Researcher: The target is a 4-hydroxybenzoyl-CoA thioesterase from Pseudomonadota: MSSFHWPIRVYYEDTDGGGVVYHANYLKFMERARTEWLRSLGFEQTELKSGMGIIFVVRGIDIQYKRPASFNDALTVVTTISKTGRSLLVFEQIVQRNNQIMTQATVEVACVSAADFKPVSIPQPIRLAMQAIYANNGV

The starting design is a 79-residue minibinder: SRKLEIEYRRIRAELRRIIRNGGEERPLIRLLRKVVKSKAVSQAKRKILREILEALESGKVTPLEYRIFLHTTKRIFLN

Where do they meet?

Modeller: Binder helices 3 and 4 lie against a mostly helical site, which includes target L41, G42, F43, E47 and M52 and much of the stretch from Q124 to V139. Every structure and outcome here is a computer prediction, with no lab measurement behind it.

Researcher: With the start as the baseline, the first variant has A to I at position 44 and I to V at position 48. Binder A44 touches target A135, and binder I48 rests against target L128, Q131 and A132. Is that favourable for binding?

Modeller: No, it is predicted to be very unfavourable, so the baseline stays. The binder cannot be placed reliably, which leaves the new contacts unknown. Isoleucine may crowd one spot, or valine may underfill the other.

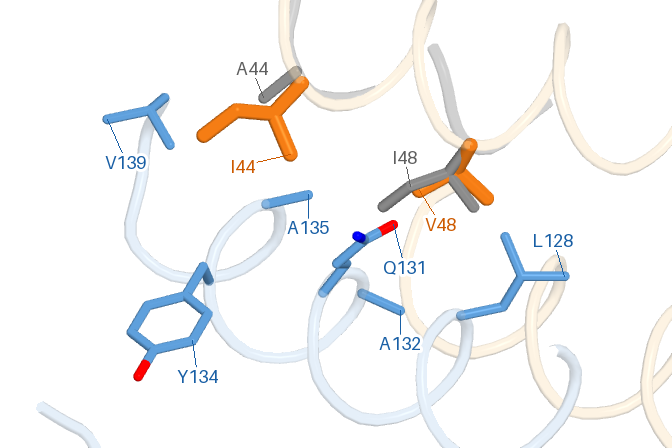
Binder A to I at position 44 and I to V at position 48 near target L128, A132 and A135, with old side chains gray, new ones orange and target residues blue. Each close-up shows one of several predicted models, with close polar atoms joined by dashes; only those that persist from model to model count as bonds in the text.

Researcher: Take A to V at position 44, beside target A135, with H to Y at position 71, where histidine touches target L41 and G42. True or false: this variant binds less tightly than the baseline.

Modeller: True, predicted binding is far weaker, again without a trustworthy pose. Both variants that enlarge binder A44 fare badly, hinting at limited room, but each has another edit that could be responsible.

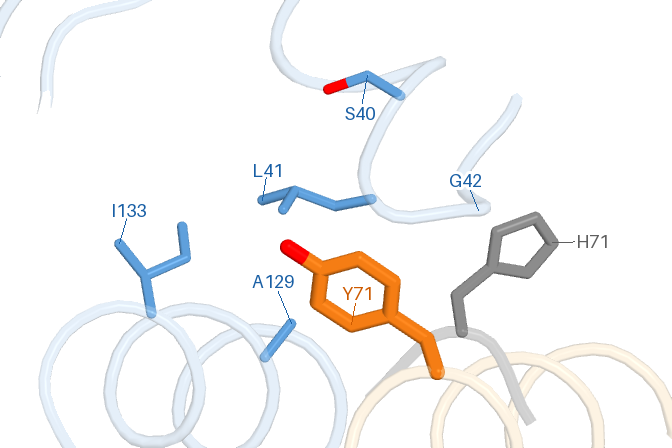
Binder H to Y at position 71, near target S40, L41 and G42.

Researcher: Binder I68 touches target F43 and P125, while binder R75 meets target L41, A132, I133 and N136. Is binding lost with I to W at position 68 and R to T at position 75?

Modeller: No, it is roughly preserved in the prediction, and the baseline stays. Tryptophan keeps isoleucine's partners, adds target L48 and M52, and hydrogen bonds to the target's G42 backbone. However, binder L64 loses those same two added partners, and threonine touches only target A132. Gains and losses may cancel.

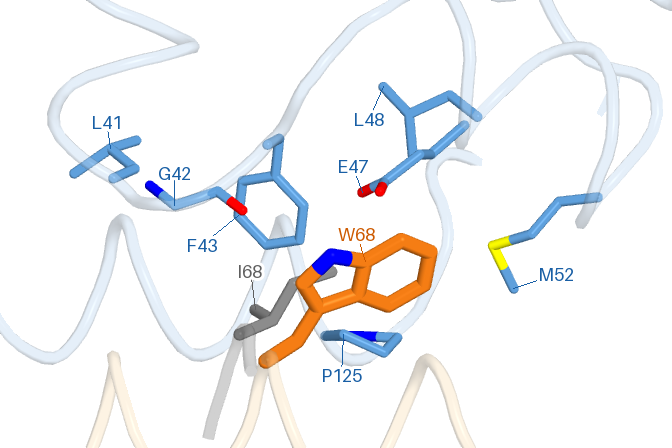
Binder I to W at position 68, among target G42, F43, L48, M52 and P125.

Researcher: Next come K to E at position 3 and K to D at position 47. Neither lysine has a steady target contact. Tell me whether the variant gains or loses affinity.

Modeller: It gains predicted affinity and becomes the baseline. Neither acidic residue makes a steady contact either, so contacts do not explain the gain. Reducing the binder's considerable positive charge might help its fold or its long-range electrostatics, though neither edit can be credited alone.

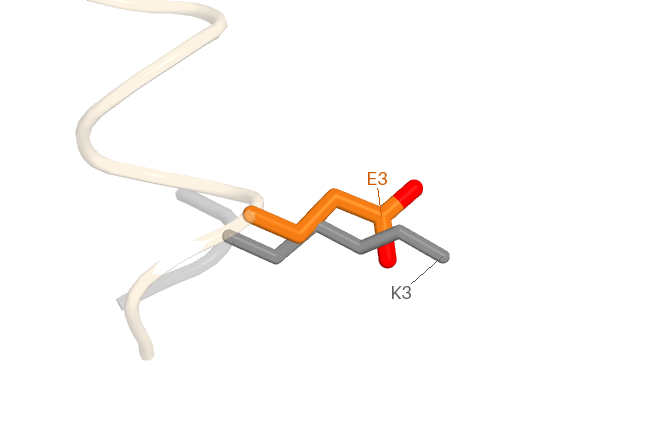
Binder K to E at position 3, with no target residue close enough to draw.

Researcher: What happens to binding with E to K at position 24, a binder loop residue with no lasting hold on the target?

Modeller: Predicted binding is roughly unchanged, and the edit is not kept. Lysine finds no partner either, so this loop seems to tolerate either charge.

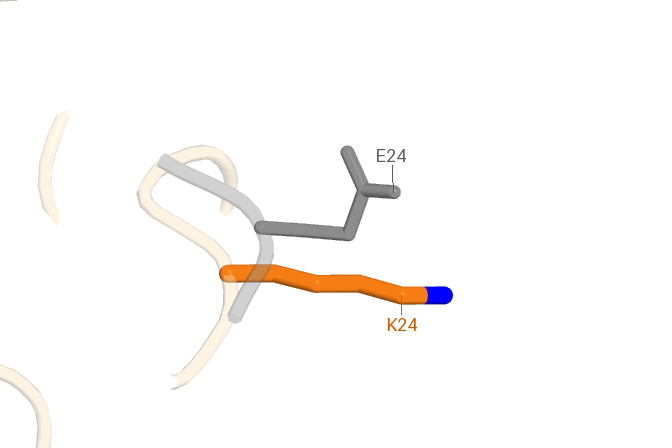
Binder E to K at position 24, with no target residue nearby.

Researcher: Binder T72 sits against target A129, and binder L78 grazes target N136. Would T to V at position 72 with L to T at position 78 be favourable?

Modeller: No, the prediction is strongly unfavourable. Valine touches target L128 as well as A129, while the new threonine has no steady contact. Those small shifts hardly explain the drop. Losing the hydroxyl at 72 might matter, or threonine at 78 might weaken the end of the helix.

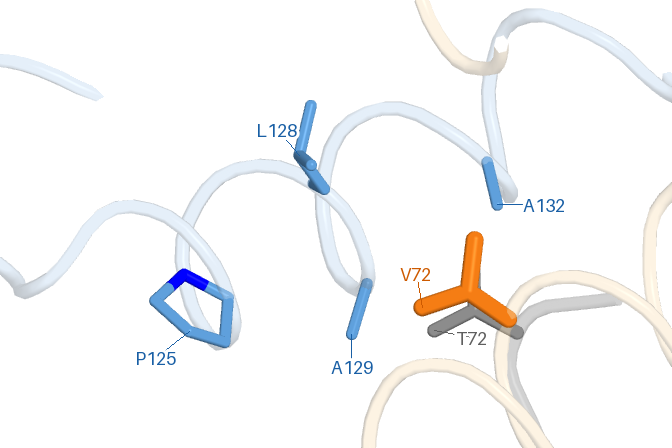
Binder T to V at position 72, facing target L128 and A129.

Researcher: Binder F69 lies against target P125. True or false: F to M at position 69 makes binding less tight.

Modeller: True, it is predicted to be far less tight. No dependable pose emerges, so the reason is uncertain. Aromatic rings often stack well on proline, and flexible methionine may be a poor substitute for that flat face.

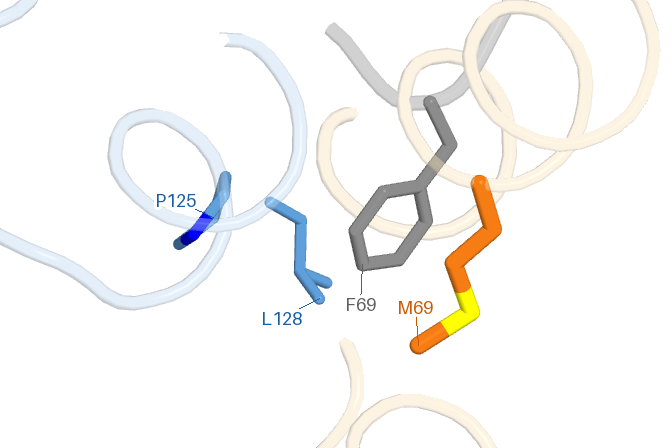
Binder F to M at position 69, near target P125 and L128.

Researcher: Binder S42, in a loop, just brushes target V139. Is binding lost with S to R at position 42?

Modeller: Yes, modelled binding declines. Arginine only skims target G138 and gains no salt bridge. A small serine may better suit the turn into helix 3.

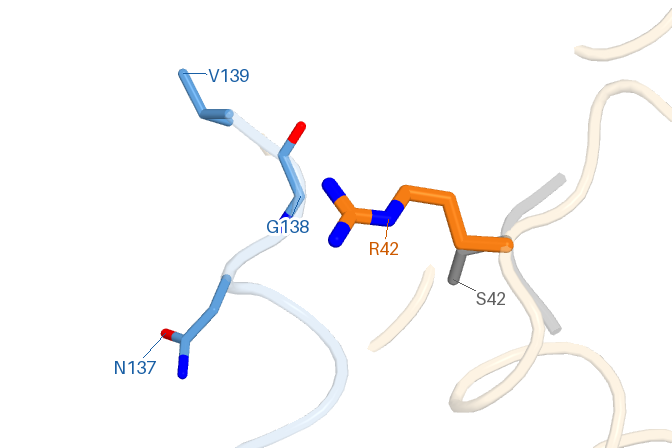
Binder S to R at position 42, beside target N137, G138 and V139.

Researcher: On helix 4, binder H71 touches target L41 and G42, while binder K74 has no steady partner. Tell me whether H to K at position 71 with K to M at position 74 gains or loses affinity.

Modeller: It gains a great deal of predicted affinity and becomes the baseline. Binder K71 touches only target G42, and M74 has no steady contact. Elsewhere, binder K45 settles against target N136, and binder R75 hydrogen bonds to the target's L41 backbone. The benefit may be indirect, and this comparison alone cannot assign it to either edit.

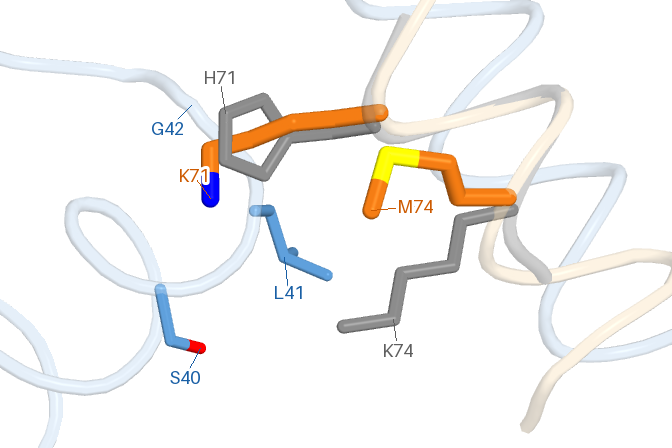
Binder H to K at position 71 and K to M at position 74, with target S40, L41 and G42.

Researcher: Binder K45 touches target A135 and N136, hydrogen bonding to the latter. What happens with K to S at position 45?

Modeller: Computed binding stays about level, so lysine remains. Serine hydrogen bonds to target N137 and the N136 backbone, and binder L4, Y8 and A40 pick up the target's tail at G138 and V139. Binder R75 loses its hydrogen bonds to target L41 and N136, which may offset those additions.

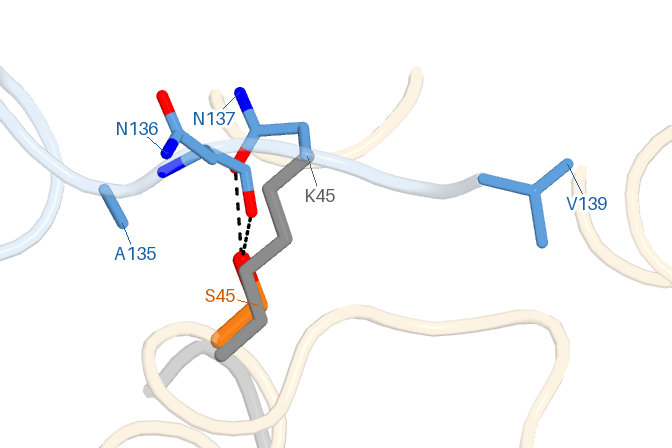
Binder K to S at position 45, near target A135, N136 and N137.

Researcher: Binder K71 rests on target G42. Is K to H at position 71 a favourable edit?

Modeller: Yes, it is predicted to be favourable, and this becomes the baseline. Histidine touches target L41 and G42 and hydrogen bonds to the L41 backbone, while binder R75 trades target L41 for I133. A compact polar ring probably fits this exposed backbone better than lysine does. With histidine restored, the earlier large gain traces to methionine at 74.

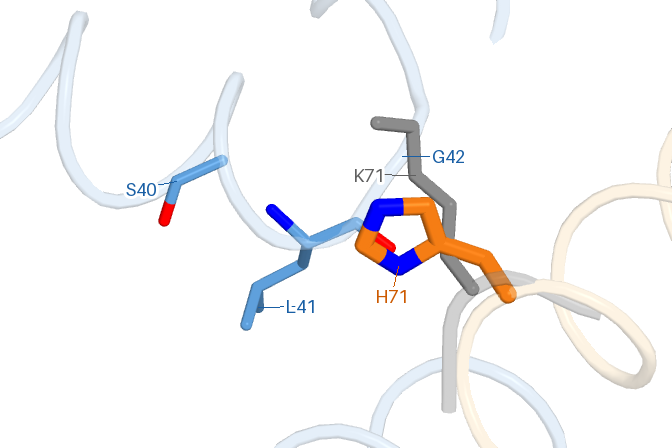
Binder K to H at position 71, beside target S40, L41 and G42.

Researcher: Binder R67 forms a salt bridge with target E47. True or false: the variant with R to M at position 67 binds less tightly.

Modeller: True, expected binding is far weaker, and the pose is too uncertain to read. Neutral methionine cannot form a salt bridge, which suggests that this charge pair helps anchor helix 4.

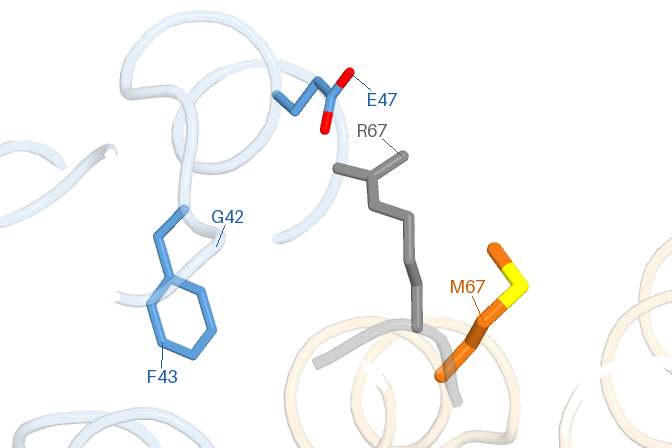
Binder R to M at position 67, near target F43 and E47.

Researcher: Binder E51 has a salt bridge to target R127, a hydrogen bond to Q124 and contact with L128. Binder E65 touches target P125. Is binding lost with E to V at position 51 and E to Y at position 65?

Modeller: Yes, predicted binding falls sharply. Valine retains only target L128, while tyrosine touches target M52 and P125. Binder H71 also loses its hydrogen bond. Removing the polar links at 51 is a plausible cause, although tyrosine may contribute.

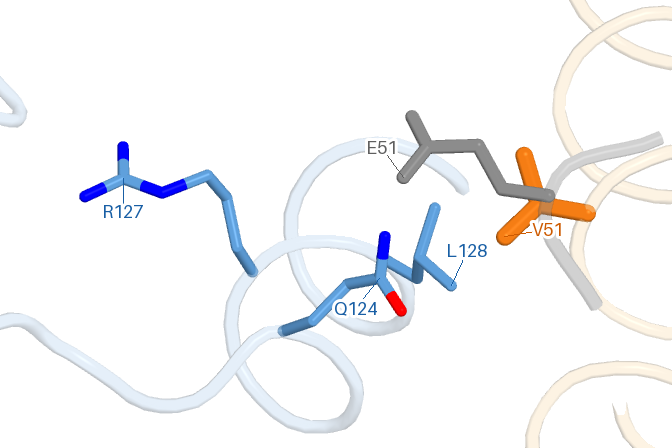
Binder E to V at position 51, facing target Q124, R127 and L128.

Researcher: Binder M74 has no steady target contact, and the terminal N79 only grazes target N136. Tell me whether M to K at position 74 with N to Q at position 79 gains or loses affinity.

Modeller: It loses much of its predicted affinity. Neither new residue holds the target, and binder H71 loses its hydrogen bond to target L41. Glutamine's share is unknown, but the result fits the earlier evidence for methionine, which may steady helix 4 or avoid repulsion among its positive residues.

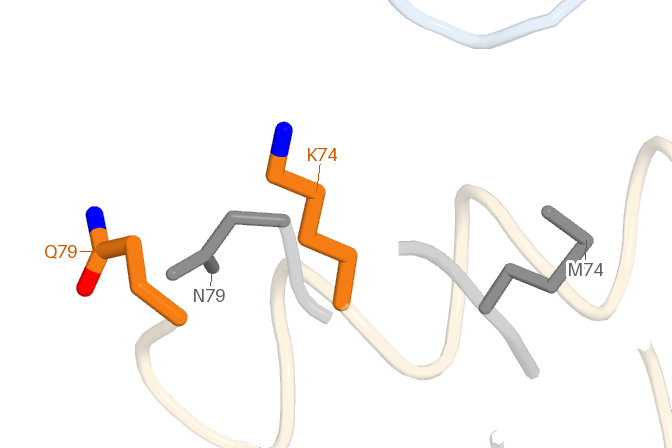
Binder M to K at position 74 and N to Q at position 79, with the old binder laid onto the new pose and no target residue close enough to draw.

Researcher: What happens with E to R at position 51 and I to R at position 68? The glutamate meets target Q124, R127 and L128, and the isoleucine meets target F43 and P125.

Modeller: Modelled binding gets far weaker. Binder R51 keeps only target L128 and may repel R127. Binder R68 keeps isoleucine's partners and hydrogen bonds to the target's G42 backbone, but neighbouring R67 loses its salt bridge and binder H71 its hydrogen bond. Either arginine could be responsible.

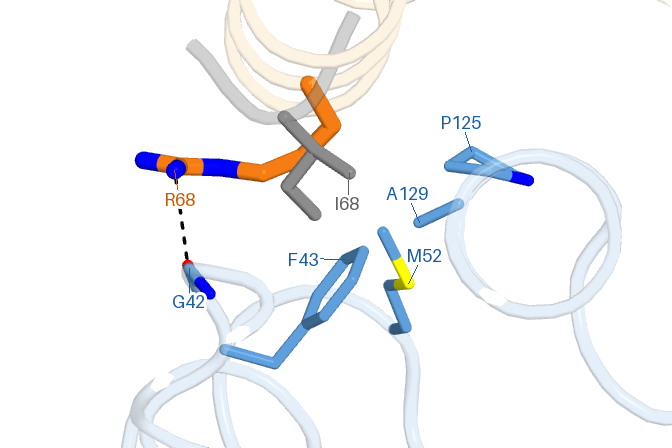
Binder I to R at position 68, near target G42, F43 and P125.

Researcher: Consider K to L at position 45, where lysine meets target A135 and N136, with T to M at position 72, where threonine meets target A129. Is that favourable?

Modeller: No, it is computed to be very unfavourable. Leucine touches target A135, N136 and N137 without lysine's hydrogen bond, and methionine touches target L128 and A129. Both variants that replace binder T72 with a nonpolar residue fare badly despite reaching target L128, though neither isolates that edit.

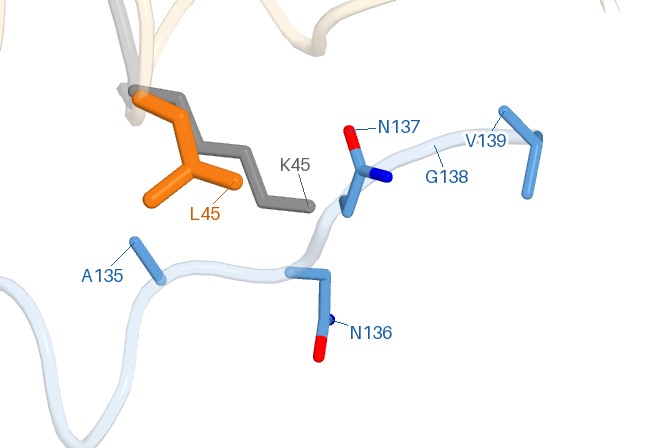
Binder K to L at position 45, beside target A135, N136 and N137.

Researcher: Now take K to V at position 45, removing the same lysine contacts, with I to F at position 52, where isoleucine brushes target L128. True or false: this binds less tightly.

Modeller: True, predicted binding is weaker. Valine only skims target A135 to N137, and phenylalanine still just brushes target L128. The tail contacts seen with serine return, while binder R75 loses target S40, I133 and N136. Position 45 may prefer a side chain that can hydrogen bond, but the bulkier ring could also be at fault.

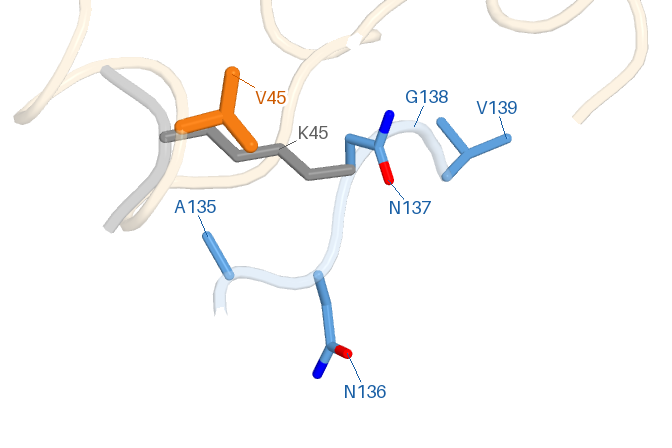
Binder K to V at position 45, along target A135 to V139.

Researcher: Binder I52 and N79 lightly touch target L128 and N136, respectively. Is binding lost with I to V at position 52 and N to E at position 79?

Modeller: No, it is predicted to be about the same, and the baseline stays. Both new residues keep those faint contacts, suggesting some tolerance at the rim of the interface.

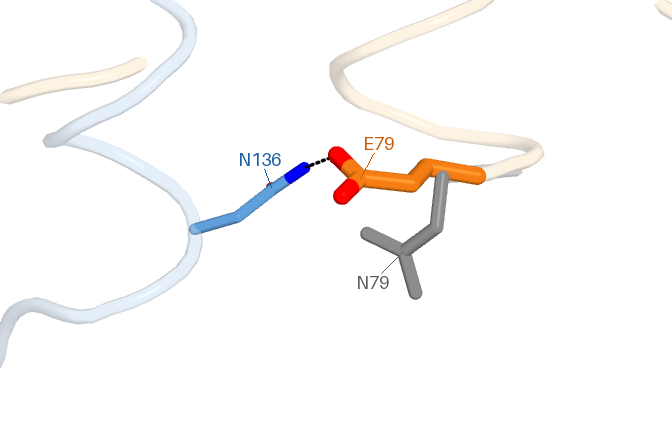
Binder N to E at position 79, near target N136.

Researcher: Which design ranks best overall?

Modeller: The one with K to E at position 3, K to D at position 47 and K to M at position 74, which is predicted to bind far better than the start and has a confidently modelled interface: SRELEIEYRRIRAELRRIIRNGGEERPLIRLLRKVVKSKAVSQAKRDILREILEALESGKVTPLEYRIFLHTTMRIFLN

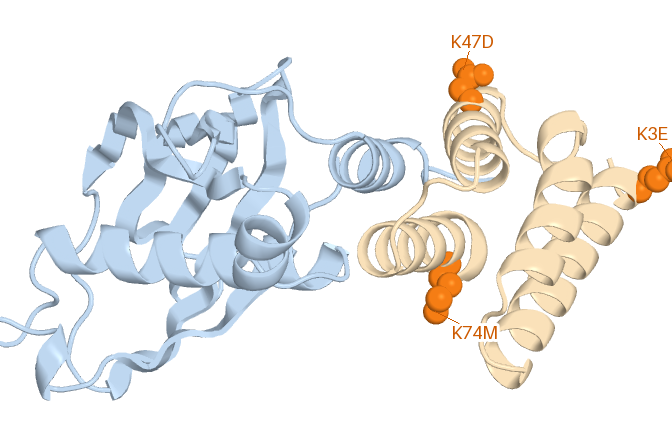
The whole final complex, with the target pale blue, the binder pale orange and side chains that differ from the start as orange spheres.

Researcher: What does this target want from a binder?

Modeller: The predictions favour a nonpolar centre, with binder I48 against target L128 and A132, binder I76 on target A132, and binder I68 and aromatic F69 around target P125. Matched charges flank it: binder R67 for target E47, and binder E51 for target R127. They also favour histidine at 71 against the target's L41 backbone and, more tentatively, a small residue at 44, threonine at 72 and a hydrogen-bonding residue at 45. Binder R75 links target S40, I133 and N136, though a paired variant does about as well without it.

Away from direct contact, they favour methionine at 74 and the acidic pair at 3 and 47 over lysines. They argue against breaking the salt bridges, removing the ring at 69, putting arginine at 42, or trading polar interface residues for extra nonpolar contact.